Tuning a helical minibinder against ribonuclease VapC

VapC is a ribonuclease that serves as the toxin in prokaryotic toxin-antitoxin systems. The site in question is a helical surface with hydrophobic side chains set among acidic ones, and a 65-residue minibinder faces it with two helices.

Target sequence: MIRYLIDTSAYVHLVTHPDDMVGWDAEIETGAIGISEATRTEILFSANGPADRDDIESDLSALFGLVRIPKDAWRWVENAQYKLTQKGRHRAAGPLDLLVCATAVHHGLTVLHRDNDFATVARVIKEVHQRDVRRIEED

Starting binder: DREDEIRTIEYLIAFLEFIKVILRRRIADVASSNDAQVARYRRQIAHSSRRIERLKAILKELERQ

Computed backbone of the complex, before any changes:
Amino acid sequence: MIRYLIDTSAYVHLVTHPDDMVGWDAEIETGAIGISEATRTEILFSANGPADRDDIESDLSALFGLVRIPKDAWRWVENAQYKLTQKGRHRAAGPLDLLVCATAVHHGLTVLHRDNDFATVARVIKEVHQRDVRRIEED
Amino acid sequence: DREDEIRTIEYLIAFLEFIKVILRRRIADVASSNDAQVARYRRQIAHSSRRIERLKAILKELERQ
């Protein structure tokens, strides 16, 4: 069952830090980490041609389950922006970051990131749950 | 610069080796009657192996300089 929704910042971190990737091996193997269309598209934007795009798609398919952006996501994003604005924090998270948050909240997932902006959002919007990818919890 | 390129390629190779480990572990857990899923995982492993070979060739050329 998917428990985490990975953001671009966490993905980039894990690709460049193999020791941290190994710390997530159980979650990746069991399919506990999902990826939204927004994050998938953002990662694929960086591809250097058709072959590189196919390679990246293969990697994402191997690592993550697809999580659909909910139909009402933009309404949630606008409301979230308003709440952040009320706290002087509207520039802490852009529309794509908030779309990831909306998707995670809708599906009851924790955002997995390497971007403190998600922690800032979660302080203001309590239904957002977030975890820094570098912080592997042990019980 | 060249040292940064080498390091980036080394990380990508390690990342692809990790994907292969994950896929092999999944194969070990697949029910014996699900040959199609095993075949899909094996194709993904072969794909990653080919990418690793290409990256190793690039790395060898950069280190020759």
């Amino acid at each position: 069952m998917i428990r985490y929704l990975i953001d671009t910042s966490a993905y980039v971190h894990l690709v460049t830090h193999p020791d941290d990737m190994v710390g997530w091996d159980a979650e990746i193997e069991t399919g506990a980490i999902g990826i939204s269309e927004a994050t998938r598209t953002e990662i694929l934007f960086s591809a250097n041609g058709p072959a590189d795009r196919d390679d990246i798609e293969s990697d994402l398919s191997a690592l993550f389950g697809l999580v659909r952006i909910p139909k009402d996501a933009w309404r949630w994003v606008e409301n979230a922006q308003y709440k952040l604005t009320q706290k002087g924090r509207h520039r802490a998270a852009g529309p794509l970051d908030l779309l990831v948050c909306a998707t995670a909240v809708h599906h009851g997932l924790t955002v997995l990131h390497r971007d403190n902006d998600f922690a800032t959002v979660a302080r203001v919007i309590k239904e957002v749950h977030q975890r820094d990818v570098r912080r592997i919890e042990e019980d | 610069d060249r040292e940064d390129e080498i390091r980036t390629i080394e990380y990508l190779i390690a990342f692809l080796e990790f994907i292969k480990v994950i896929l092999r572990r999944r194969i070990a857990d697949v029910a014996s009657s699900n040959d199609a899923q095993v075949a899909r995982y094996r194709r993904q492993i072969a794909h990653s192996s080919r990418r690793i070979e290409r990256l190793k060739a690039i790395l060898k050329e950069l280190e020759r300089q």

All structures and binding effects here are computed with a model, not measured. Each mutant is made from the running best and compared with it, beginning with the starting binder.

The first mutation is Arg51Gln, in the binder's second helix, where the arginine lies against target Asp55 and forms salt bridges with Asp55 and Asp59. The mutant is predicted to bind much more weakly. Glutamine still touches Asp55 but makes no salt bridge, and some packing shifts elsewhere. The likely cost is the loss of a positive charge beside these carboxylates.

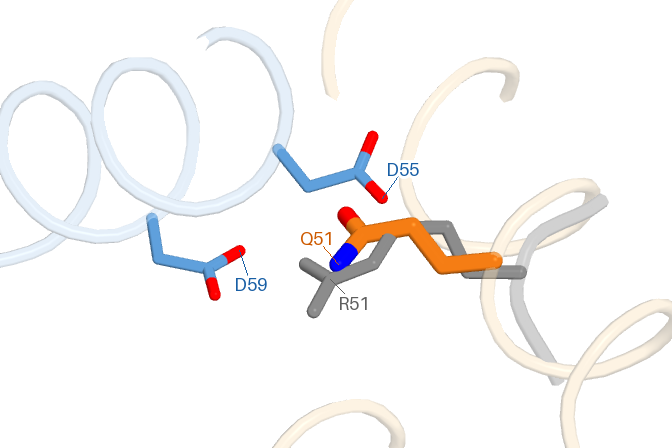
Arg51Gln, with the old side chain in gray, the new one in orange, and target Asp55 and Asp59 in blue. The close-ups each come from a single predicted structure, whose polar contacts are dashed; some don't hold up in repeat predictions, and the text doesn't count them.

Arg25Ser, in the first helix, replaces an arginine that pairs with target Asp25 and Glu29. The modelled interaction gets weaker. Serine touches Glu29 and hydrogen bonds to it, but a short, neutral side chain is probably a poor substitute for the salt bridges.

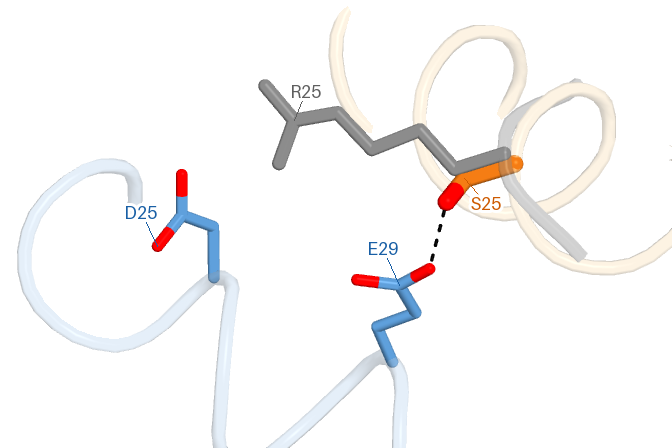
Arg25Ser beside target Asp25 and Glu29.

Arg25His puts a larger polar group in place of the same arginine, the partner of target Asp25 and Glu29. This mutant also underperforms in silico. Like serine, histidine hydrogen bonds to Glu29 and loses Asp25. Since histidine is mostly uncharged at neutral pH, the two results suggest that hydrogen bonding alone cannot replace arginine's charge and reach.

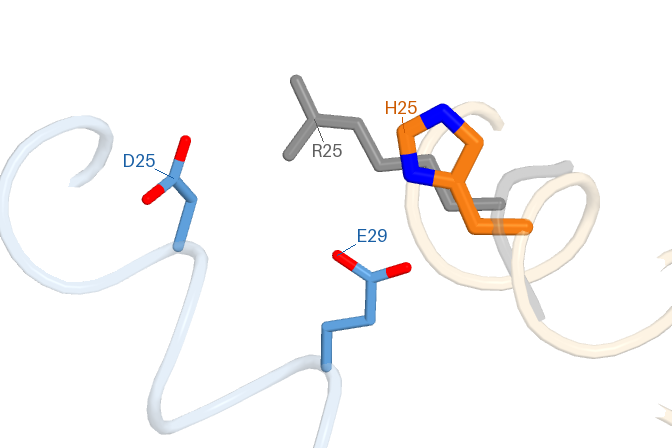
Arg25His with target Asp25 and Glu29.

His47Arg changes a second-helix residue that hydrogen bonds to target Asp55. Predicted binding is about the same, so histidine stays. The arginine forms a salt bridge with Asp55 and touches target Asp54, while binder Gln44 gains a hydrogen bond to target Ser61. Binder Arg51 and Arg54 already pair with Asp55, so another positive charge may have little to add.

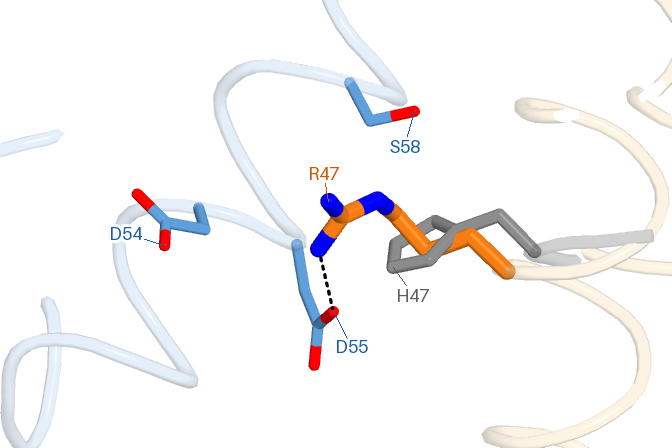
His47Arg near target Asp54, Asp55 and Ser58.

Ile22Ala shortens a first-helix side chain that rests against target Asp25, Ile28 and Glu29. The modelled interaction becomes far weaker. The binder can no longer be placed reliably on the target, so there are no new contacts to interpret. A reasonable inference is that isoleucine's bulk helps seat the helix against Ile28 and the carbon portions of the acidic side chains.

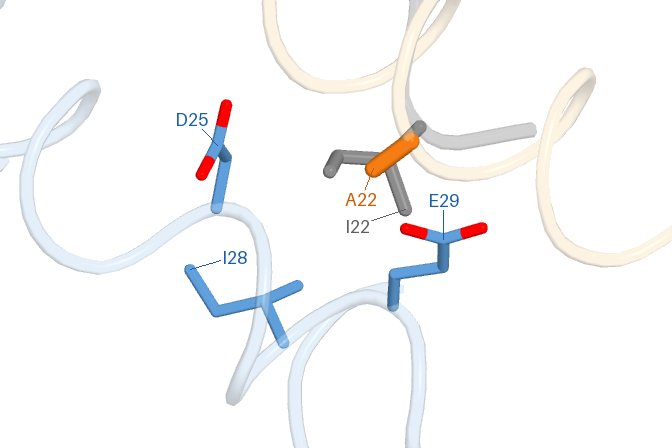
Ile22Ala with target Asp25, Ile28 and Glu29.

Asp29Lys reverses the charge of a first-helix residue lying close to target Glu29. The mutant is predicted to bind more tightly and becomes the running best. Lysine forms a salt bridge with that glutamate, so the mutation probably helps both by removing a repulsion and by supplying an attraction.

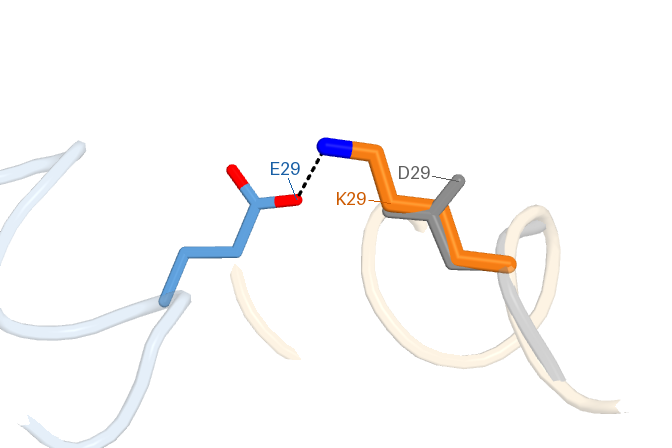
Binder mutation Asp29Lys next to target Glu29.

With Lys29 in place, Arg51Asp reverses the charge of the arginine that pairs with target Asp55 and Asp59. It underperforms by a wide margin in silico. The salt bridges disappear, and the new carboxylate sits near Asp55, where repulsion is expected. Together with the glutamine result, this points to a need for positive charge at binder position 51.

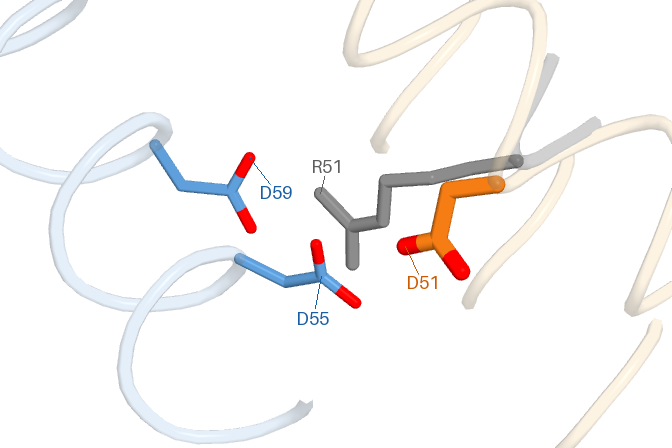
Arg51Asp beside target Asp55 and Asp59.

Tyr11Asn replaces a first-helix ring that lies against target Thr16 and Pro18. The modelled interaction gets stronger, and Asn11 joins Lys29 in the running best. Asparagine keeps those contacts and adds a hydrogen bond to the backbone of Thr16. That bond may explain the gain, which comes even though binder Phe18 loses touch with target Val22 and binder Arg25 loses its salt bridge to target Glu29.

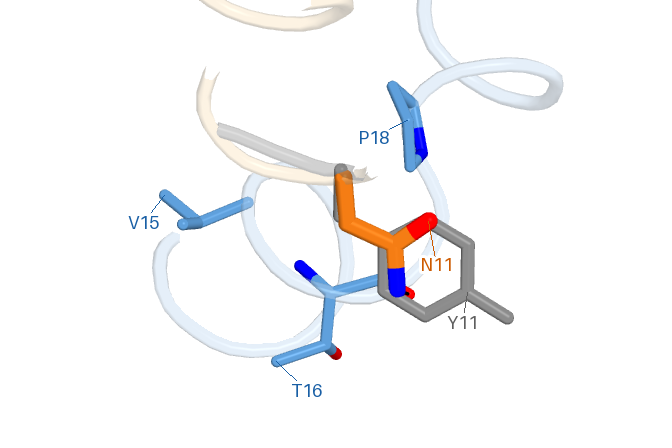
Binder mutation Tyr11Asn with target Val15, Thr16 and Pro18.

Arg26Tyr alters a first-helix arginine that hydrogen bonds to the target backbone at Ile28, Glu29 and Ala62. Weaker binding is predicted. Tyrosine keeps a bond to Ala62 and leans on Glu29, but the other backbone bonds are gone. Elsewhere, binder Arg25 regains its salt bridge to Glu29, binder Arg54 loses its own to target Asp55, and the packing rearranges. A hydroxyl probably cannot span this set of backbone groups as arginine's guanidinium does.

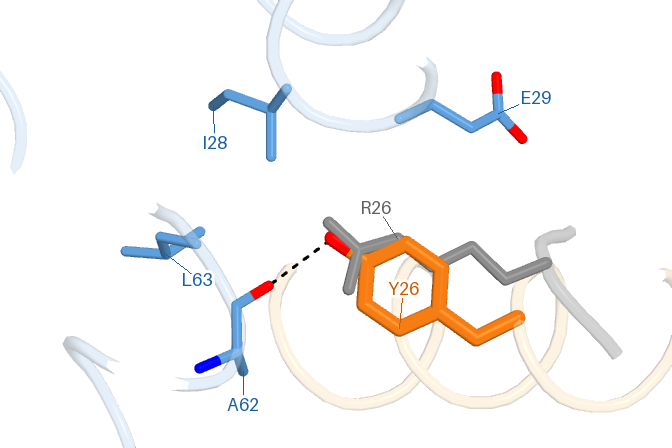
Arg26Tyr among target Ile28, Glu29, Ala62 and Leu63.

Phe18Asn exchanges a first-helix ring, in contact with target Met21, Asp25 and Ile28, for a small amide. It outperforms the running best in silico and is carried forward with Asn11 and Lys29. Asparagine still touches Met21 and hydrogen bonds to the backbone of target Pro18, while binder Arg26 settles against target Glu29. As at binder position 11, a well-placed backbone hydrogen bond appears to be worth more than aromatic bulk.

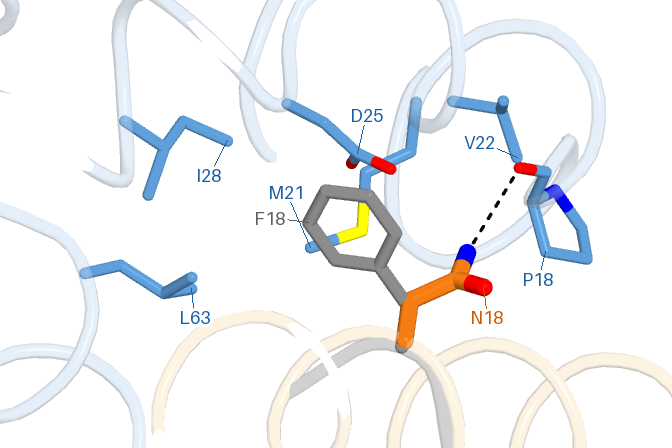
Phe18Asn with nearby target residues, including Pro18, Met21, Asp25 and Ile28.

Ala14Thr enlarges a first-helix residue that touches target Pro18. The modelled interaction is essentially unchanged, and alanine is retained. Threonine touches the same proline, so its extra atoms seem to fit without finding anything new to do.

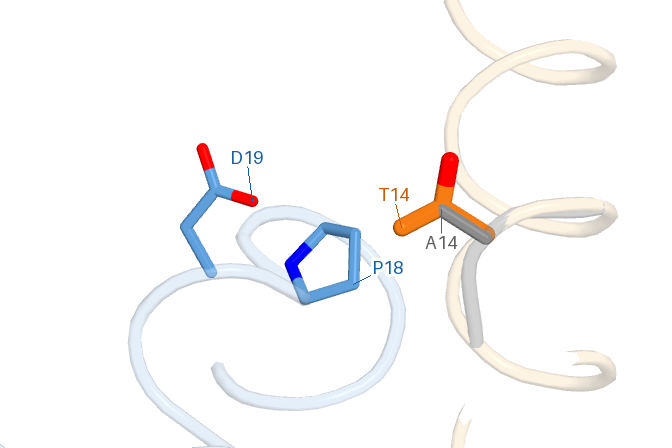
Ala14Thr near target Pro18 and Asp19.

Glu17Gln neutralizes a first-helix residue with no persistent target contact. Predicted binding holds level, and the mutation is not kept. Glutamine does not engage the target either, which probably explains the result, although binder Gln44 slips away from target Ala62.

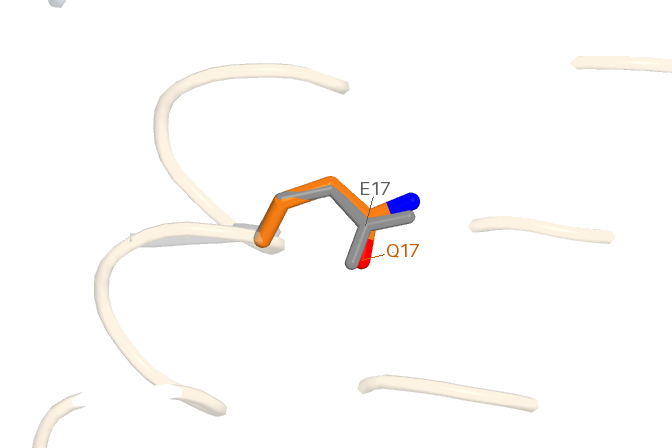
Glu17Gln, with no target residue close enough to be drawn.

Arg26Phe replaces the arginine that bonds to the backbone of target Ile28, Glu29 and Ala62 and now also rests on Glu29. The mutant is predicted to bind far more weakly. Phenylalanine only lies against Glu29. Among other shifts, binder Lys29 loses its salt bridge to that glutamate while binder Arg25 regains one. The ring has no hydrogen bond donor, and together with the tyrosine result this suggests that the backbone bonds are what make arginine valuable here.

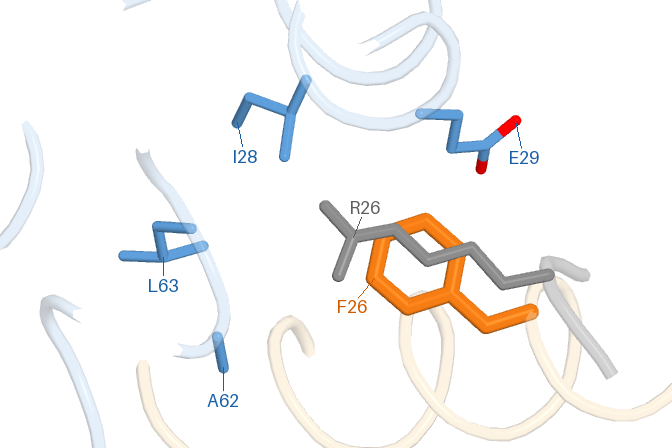
Arg26Phe among target Ile28, Glu29, Ala62 and Leu63.

Phe15Pro changes a first-helix residue nestled among target Tyr11, Leu14, Val15, Met21 and Leu63. The modelled interaction weakens sharply. Proline only grazes target Val15, Pro18 and Met21, and binder Asn11 loses its hold on target Thr16 and Pro18, though binder Asn18 gains a hydrogen bond to target Asp25. Lost hydrophobic packing and proline's tendency to distort a helix could both contribute, and this mutant cannot separate them.

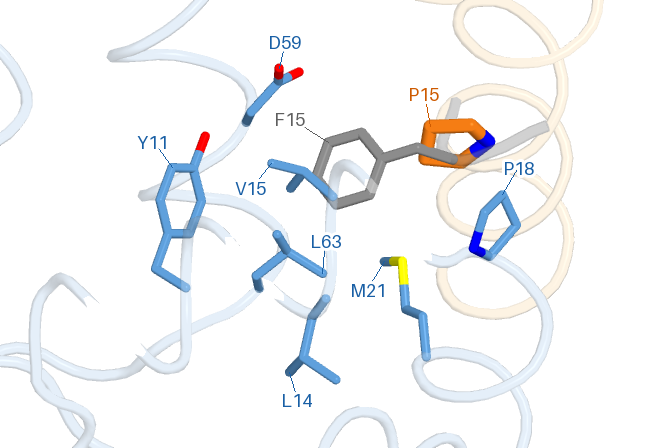
Phe15Pro with surrounding target residues, including Tyr11, Leu14, Val15, Met21 and Leu63.

Arg51Lys substitutes another basic residue for the arginine paired with target Asp55 and Asp59. The two perform about equally in silico, so arginine stays. Lysine rests against Asp55 and keeps the salt bridge to Asp59 only. Set beside the glutamine and aspartate mutants, this suggests that positive charge matters more here than the particular group carrying it.

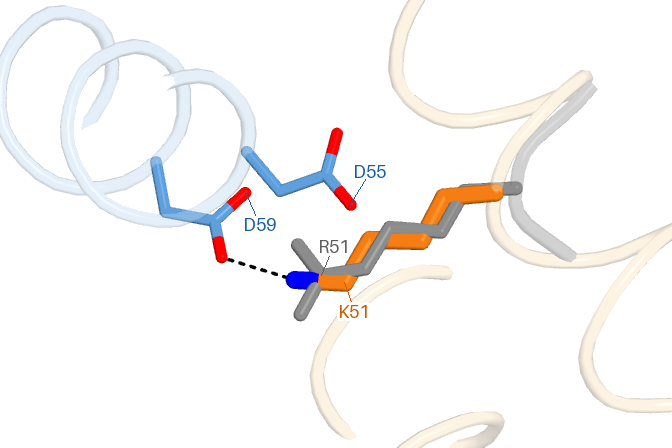
Arg51Lys beside target Asp55 and Asp59.

Arg64Ala trims a residue at the end of the second helix that has no lasting contact with the target. There is no appreciable change in predicted binding, and the running best stands. Alanine makes no lasting contact either, as expected for a position outside the interface.

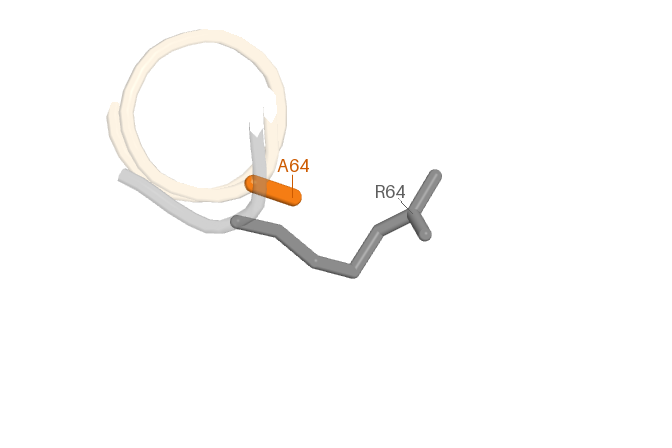
Arg64Ala, with no target residue near enough to show.

The best design overall carries Tyr11Asn, Phe18Asn and Asp29Lys, and it is predicted to bind much more tightly than the starting binder, with a confidently modelled interface.

Final binder: DREDEIRTIENLIAFLENIKVILRRRIAKVASSNDAQVARYRRQIAHSSRRIERLKAILKELERQ

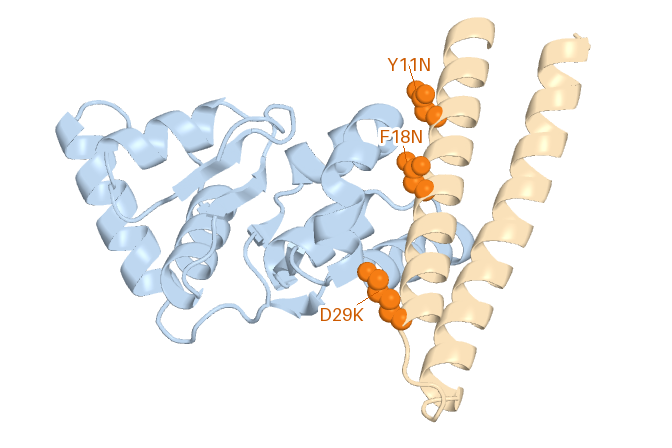
The final complex, with the target in pale blue, the binder in pale orange, and side chains that differ from the start as orange spheres.

For this face of VapC, the predictions favor a first helix with substantial hydrophobic side chains at binder positions 15 and 22. Phe15 covers the patch around target Val15, Met21 and Leu63, and Ile22 sits against target Ile28. Binder Ile19 also touches Leu63, though it is untested. At binder positions 11 and 18, asparagines that reach the target backbone are preferred to the original aromatic rings, and position 26 favors arginine, again apparently for its backbone hydrogen bonds.

Facing the target's acids, the predictions favor positive charge: binder Arg25 at target Asp25, binder Lys29 at target Glu29, and arginine or lysine at binder position 51 near target Asp55 and Asp59. Extra charge at binder position 47 brings no clear benefit, nor do the mutations tried at 14, 17 and 64. The changes to avoid in the binder are an acid at 29 or 51, a neutral residue at 25 or 51, an aromatic ring at 26, alanine at 22 and proline at 15.